Q: The target is the bacterial sulfurtransferase complex subunit TusC: MHKKFLFVLRKPPFNGVSMQETLDSVLTIAAFDQAVSLLLLDDGVFQLKNGQQPDRFGMKDTAAVFGALEIYDIHDIRVEVESLQERGLKPRDLCLPVREIYRKDVAGYMKEFDVVLAG

The starting antibody Fv is: VH: EVQLVQSGAEVKKPGSSVKVSCKASGGTFSDYPTSWVRQAPGQGLEWMGAIFPLHDQINYAQKFQGRVTITADESTSTAYMELSSLRSEDTAVYYCARVDRNEEDMDYWGQGTLVTVSS VL: NFMLTQPHSVSESPGKTVTISCTRSSGRIGRIFIQWYQQRPGSAPTTVIYENKKRPSGVPDRFSGSIDSSSNSASLTISGLKTEDEADYYCQSLESFSFIAIFGGGTKLTVL

Predicted starting complex, target first:
Amino acid sequence: MHKKFLFVLRKPPFNGVSMQETLDSVLTIAAFDQAVSLLLLDDGVFQLKNGQQPDRFGMKDTAAVFGALEIYDIHDIRVEVESLQERGLKPRDLCLPVREIYRKDVAGYMKEFDVVLAG
Amino acid sequence: EVQLVQSGAEVKKPGSSVKVSCKASGGTFSDYPTSWVRQAPGQGLEWMGAIFPLHDQINYAQKFQGRVTITADESTSTAYMELSSLRSEDTAVYYCARVDRNEEDMDYWGQGTLVTVSS
Amino acid sequence: NFMLTQPHSVSESPGKTVTISCTRSSGRIGRIFIQWYQQRPGSAPTTVIYENKKRPSGVPDRFSGSIDSSSNSASLTISGLKTEDEADYYCQSLESFSFIAIFGGGTKLTVL
Repeated sequence: MHKKFLFVLRKPPFNGVSMQETLDSVLTIAAFDQAVSLLLLDDGVFQLKNGQQPDRFGMKDTAAVFGALEIYDIHDIRVEVESLQERGLKPRDLCLPVREIYRKDVAGYMKEFDVVLAG
Repeated sequence: EVQLVQSGAEVKKPGSSVKVSCKASGGTFSDYPTSWVRQAPGQGLEWMGAIFPLHDQINYAQKFQGRVTITADESTSTAYMELSSLRSEDTAVYYCARVDRNEEDMDYWGQGTLVTVSS
Repeated sequence: NFMLTQPHSVSESPGKTVTISCTRSSGRIGRIFIQWYQQRPGSAPTTVIYENKKRPSGVPDRFSGSIDSSSNSASLTISGLKTEDEADYYCQSLESFSFIAIFGGGTKLTVL
């Protein structure tokens, strides 16, 4: 049965591991060909934070994460705007142009999914 | 209210270049991708490229790589598309469109700019 | 990369129901979001469906979208067909994070 999964990330990267390794941990369940969306809340916004490189070819970090996301068929990643603001971050500080969601809309968004998992 | 207003129709000779402008009002220009889509007479929609100023991101359709240049001026909320080495097959209506970050549809379109390439 | 294939034209009588297909050439249809646009002659396209089946405000509920994994296709269904529905219809997907768009070839709907 095809189900819609939401994986909610509230904590920063484990032990300094890369976003790739974090995605691998999150998506073990998705190995059964299920649709997975990600929601970054609180310190989870740091999962996608990148020291944006001044190098114009620095798209390597974005390309590596982008390639991994394509492999896992993850195309819906959202970040809570208030979580970014509370941490002095802007969407530009993230390595991907992810979707944005306001805190007031988070509960309604979670209800659109069959399974909501914490990271 | 979001509006996209494009520059006027142009008649060009083969081998020349055209630069179409797209001025956004009523919204936060830099927070959204601006896409360029053309439509030759009696033909379908053809994506040319997009620019997303918030993330310093520009992507081009493979077909137009090397001939198209898309730029943006955030201070005037204006996107530009320049197509070089024009051919008669480039005769089309050229549209700019805003891409909604969350729904990922092209939710607001410019009125279109007719570019006619003839000898 | 993949292609989205639509029938070139469809026709149906007023009051009836028409379905326009959009078939994904490679990869699974359920792994992407499909948008549908309506374009009347001389006008820019407008969104009638986003995220496979969601309607923007102002789009009547006789417009609906669906996904069929067995045929690897999306469909736009217009019930209670009206003469003003005569237009070209395009399906489209957007690659996440790069915003590269892929349009179907378009379908001309004639209301007879």

All structures and effects on binding are computed, not measured.

With each chain numbered sequentially, is heavy-chain R101→I harmful or helpful to the complex?

A: Neither; it is predicted to be roughly neutral. This CDR-H3 arginine forms a salt bridge with target E100, whereas isoleucine rests against target P97. The nonpolar contact may offset the lost charge pair. The starting design remains the current lead.

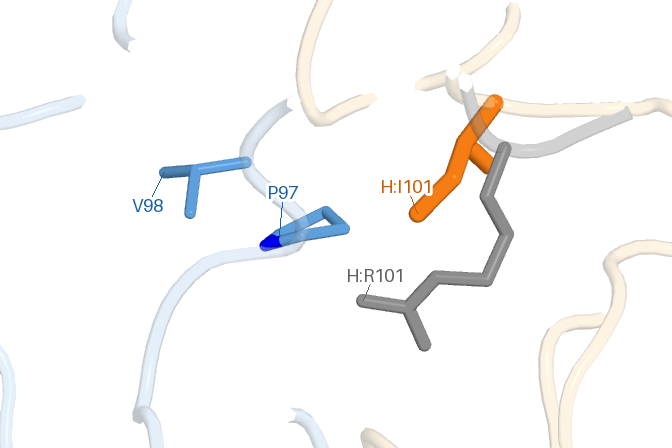
Heavy-chain R101→I near target P97 and V98, with the old side chain overlaid in gray, the new one orange and target residues blue. Throughout, dashed lines are the polar contacts of just the one model drawn; the text counts only contacts that most of the models share.

Q: Is there any binding benefit from heavy-chain R101→Y?

A: No predicted benefit, and no harm. Tyrosine also gives up the salt bridge to target E100, and lies against target P97 and V98 instead. It looks like another even trade, and arginine stays.

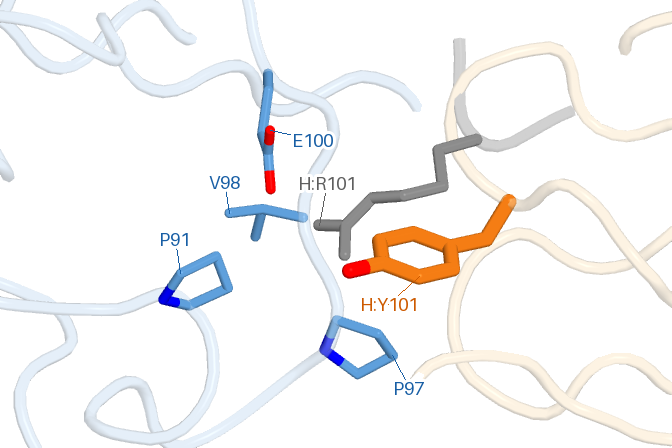
Heavy-chain R101→Y with target P91, P97, V98 and E100.

Q: Is binding up, down or flat after light-chain S96→G?

A: Flat, by prediction, so serine stays. In CDR-L3, it sits against target H75 and hydrogen-bonds to that residue's backbone. Glycine only grazes target H75 and P97, and light-chain E51 loses its salt bridge to target R78. The serine side chain seems dispensable here.

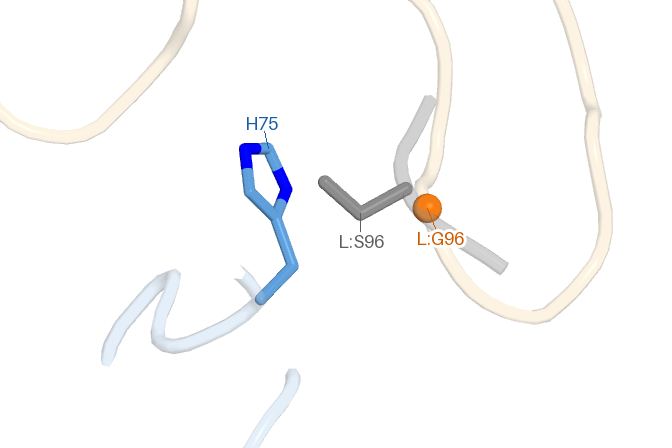
Light-chain S96→G with target H75.

Q: After light-chain F99→L, how well does the antibody bind?

A: Less well, the predictions say, so the replacement is dropped. This CDR-L3 phenylalanine leans on target P97, while leucine finds no lasting contact, perhaps because it lacks the ring's reach. A new contact between light-chain R28 and target H2 does not compensate.

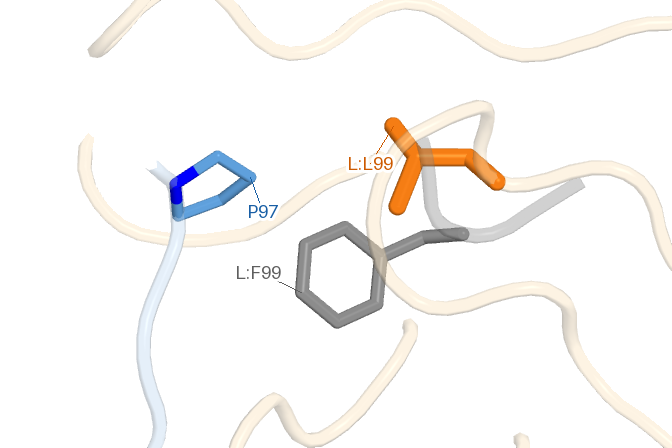
Light-chain F99→L with target P97.

Q: What consequence does light-chain F97→M have?

A: Predicted binding becomes weaker. The CDR-L3 ring touches target F66, L69, H75, I77, L96 and P97, and methionine keeps only I77. Light-chain R28 gains packing and a hydrogen bond with target H2, and light-chain R31 bonds to the backbone of target Y72. Even so, this largely hydrophobic patch seems to prefer a broad ring to a flexible chain, and phenylalanine stays.

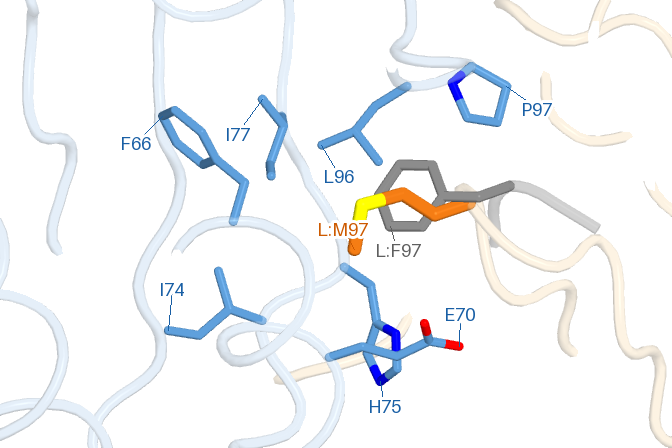
Light-chain F97→M with target F66, E70, I74, H75, I77, L96 and P97.

Q: Does heavy-chain E104→Q help or harm the complex?

A: Neither, as modelled, and the current lead is unchanged. This CDR-H3 position still lies against target R99, with a hydrogen bond replacing the salt bridge, which may be an adequate substitute. Elsewhere, light-chain R31 gains a hydrogen bond to the backbone of target Y72, and light-chain E51 loses its pairing with target R78.

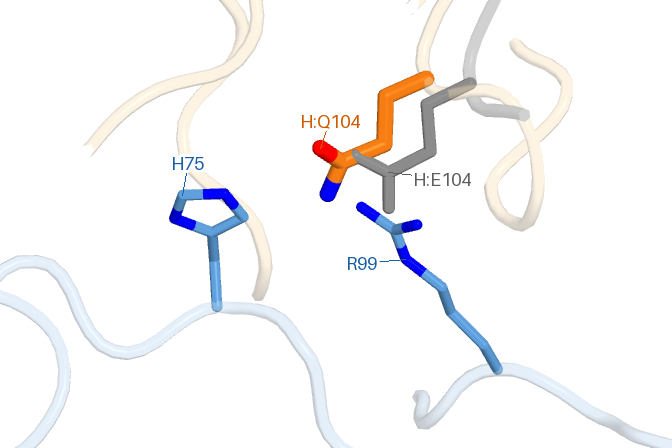
Heavy-chain E104→Q with target H75 and R99.

Q: Does light-chain E95→L bring any benefit?

A: Yes, a predicted benefit, and this variant becomes the current lead. The CDR-L3 glutamate has no stable target contact, while leucine brushes target E70 and H75. Light-chain R31 gains the hydrogen bond to the backbone of target Y72, though light-chain F97 loses contact with target L96. A nonpolar side chain plausibly suits the neighborhood of acidic E70 better than another negative charge.

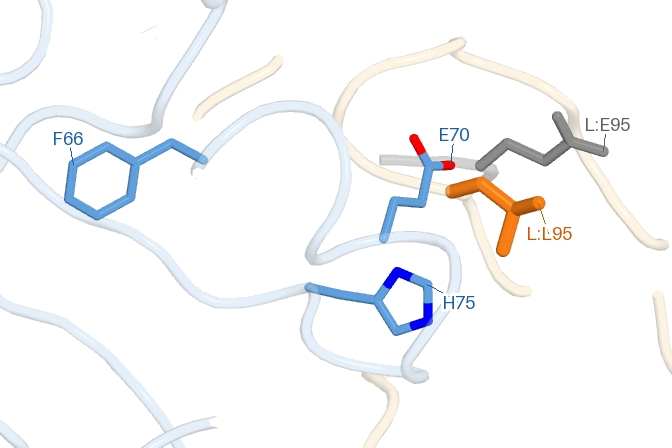
Light-chain E95→L with target F66, E70 and H75.

Q: Up, down or flat: where does binding go with heavy-chain S30→D?

A: It is computed to stay flat, so serine is kept. Neither residue at this CDR-H1 position holds a contact with the target, which probably explains the indifference. Heavy-chain N102 stops packing against target E100, at no evident cost.

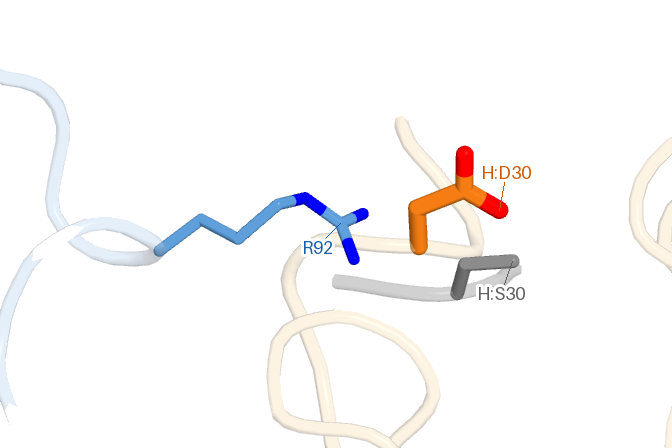
Heavy-chain S30→D with target R92.

Q: How well does the current lead, carrying light-chain L95, bind after heavy-chain E104→Q?

A: It is expected to bind better, and the variant with both replacements becomes the current lead. Glutamine stays against target R99 without the salt bridge. Heavy-chain R101 now meets target P97, light-chain L95 settles against target H75, and light-chain R31 hydrogen-bonds to the backbone of target D73. Packing is lost between light-chain R31 and target D33, and between light-chain F33 and target R99. Since this replacement is neutral in the starting design, its benefit may come from small interface shifts that depend on the leucine.

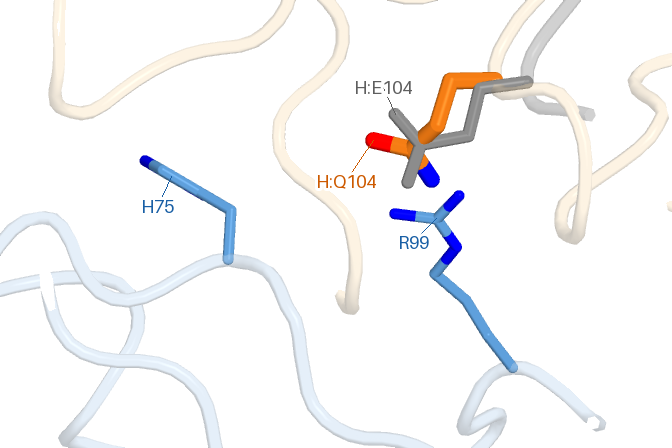
Heavy-chain E104→Q with target H75 and R99.

Q: What does heavy-chain R101→Y do to binding in this background?

A: Predicted binding is about unchanged, so arginine stays. Here it touches target P97, hydrogen-bonds to the backbone of V98 and pairs with E100. Tyrosine instead lies along target P97, V98 and R99 and bonds to the backbone of P97. Changes elsewhere may also balance out: for instance, heavy-chain D31 gains a salt bridge to target R92, while light-chain R31 and S96 lose hydrogen bonds to target D73 and E70, respectively.

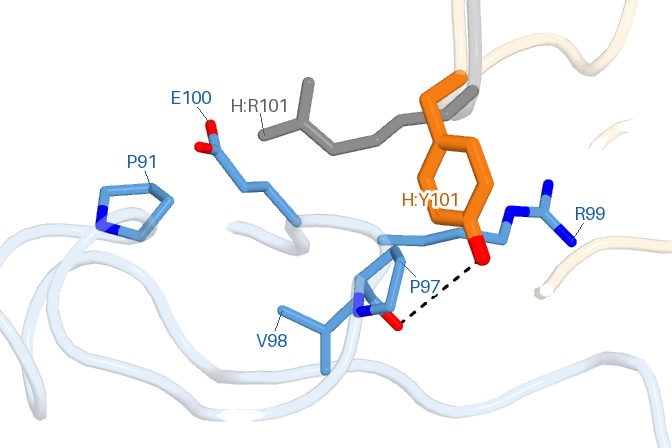
Heavy-chain R101→Y with target P91, P97, V98, R99 and E100.

Q: Is heavy-chain R101→P harmful or helpful?

A: It is roughly neutral in the predictions and is not carried forward. Proline gives up arginine's contacts with target P97, V98 and E100, and only skims R99. Light-chain R28 and F33 pick up target H2 and R99, respectively, while light-chain R31 loses its hydrogen bond to target D73. As with isoleucine and tyrosine, the arginine appears less important than its contacts suggest.

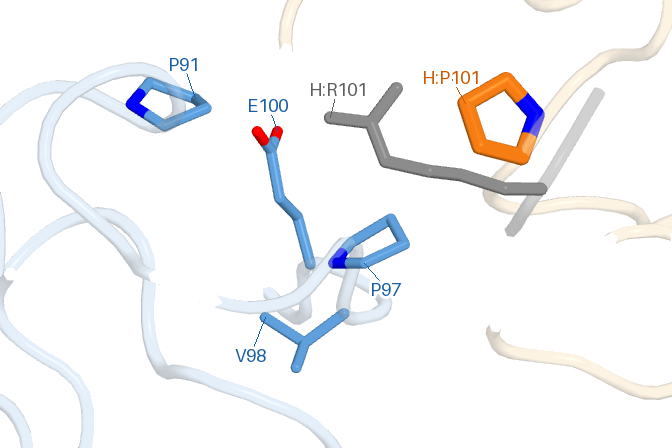
Heavy-chain R101→P with target P91, P97, V98 and E100.

Q: Is anything gained from light-chain L95→N?

A: No, it is a predicted liability, and leucine stays. Leucine rests against target E70 and H75, whereas asparagine hardly reaches E70. Heavy-chain R101 loses contact with target P97, and the hydrogen bonds from light-chain R31 to target D73 and light-chain S96 to target E70 disappear. Asparagine is also uncharged and similar in size, so leucine's nonpolar surface probably matters.

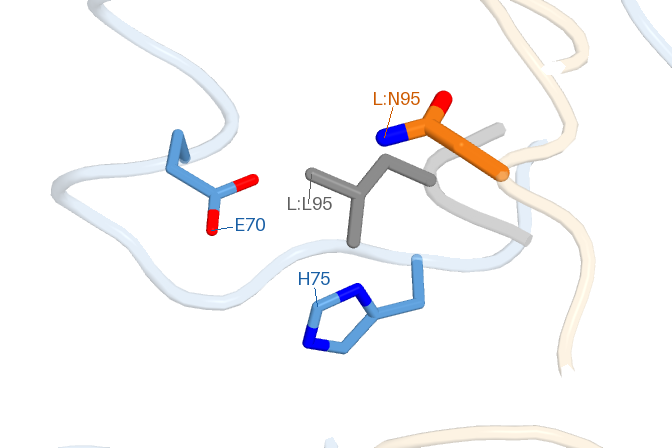
Light-chain L95→N with target E70 and H75.

Q: Does binding rise, fall or hold after light-chain L95→S?

A: Computed binding falls, so the current lead stands. Serine hydrogen-bonds to target E70 but lacks leucine's packing against E70 and H75. Light-chain F97 gains contact with target L69, yet light-chain R31 and S96 lose the same hydrogen bonds as with asparagine. Nonpolar bulk may help hold those residues in place.

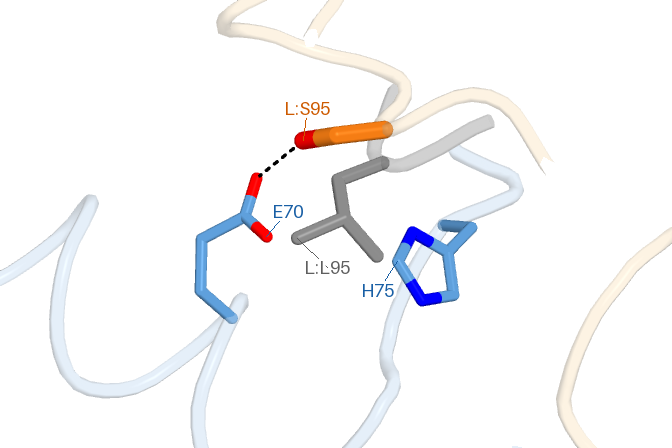
Light-chain L95→S with target E70 and H75.

Q: How well does the antibody bind with light-chain S96→E?

A: Less well, by prediction, so serine is retained. Glutamate still touches target H75, but loses the hydrogen bonds to target E70 and H75 and brings its negative charge close to target D76. Packing of light-chain L95 against target H75 and heavy-chain R101 against target P97 also goes, as does the bond from light-chain R31 to target D73. Since the starting design tolerates glycine here, repulsion or bulk is a likelier cause than the missing hydroxyl.

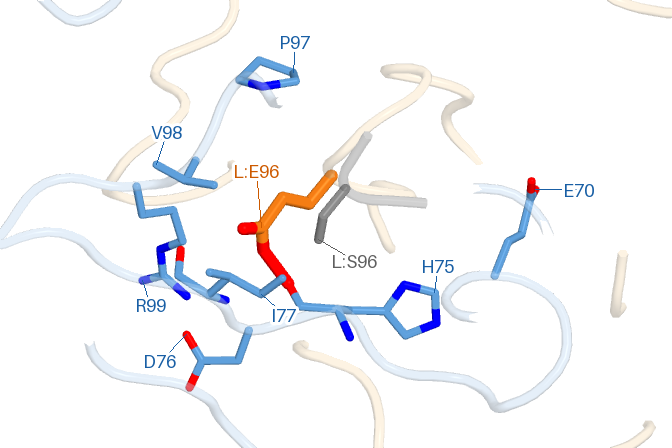
Light-chain S96→E with target E70, H75, D76, I77, P97, V98 and R99.

Q: Which design comes out best overall?

A: The one with light-chain E95→L / heavy-chain E104→Q. It is predicted to be far better than the start, although confidence in its modelled interface is only moderate. Its sequence is: VH: EVQLVQSGAEVKKPGSSVKVSCKASGGTFSDYPTSWVRQAPGQGLEWMGAIFPLHDQINYAQKFQGRVTITADESTSTAYMELSSLRSEDTAVYYCARVDRNEQDMDYWGQGTLVTVSS VL: NFMLTQPHSVSESPGKTVTISCTRSSGRIGRIFIQWYQQRPGSAPTTVIYENKKRPSGVPDRFSGSIDSSSNSASLTISGLKTEDEADYYCQSLLSFSFIAIFGGGTKLTVL

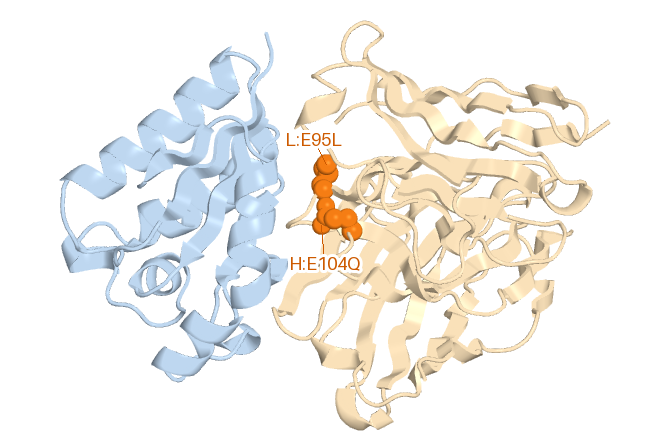
The whole final complex, with the target pale blue, the antibody pale orange and the replaced side chains as orange spheres.

Q: What does this target want from a binder?

A: The predictions favor a hydrophobic CDR-L3: light-chain L95 against target E70 and H75, aromatic light-chain F97 by target I77, and aromatic light-chain F99 on target P97. Light-chain position 96 appears to suit a small residue. Alongside the leucine, glutamine is favored over glutamate at heavy-chain position 104, against target R99.

Around these, heavy-chain F52 and H55 meet target P97, and light-chain R24, R28 and R31 pair with the acidic patch of target D33 and D73, though no variant tests them. Heavy-chain positions 30 and 101 tolerate the replacements tried, without gain. In the light chain, the predictions disfavor polar or acidic residues at 95, glutamate at 96 near target D76, and loss of the ring at either 97 or 99.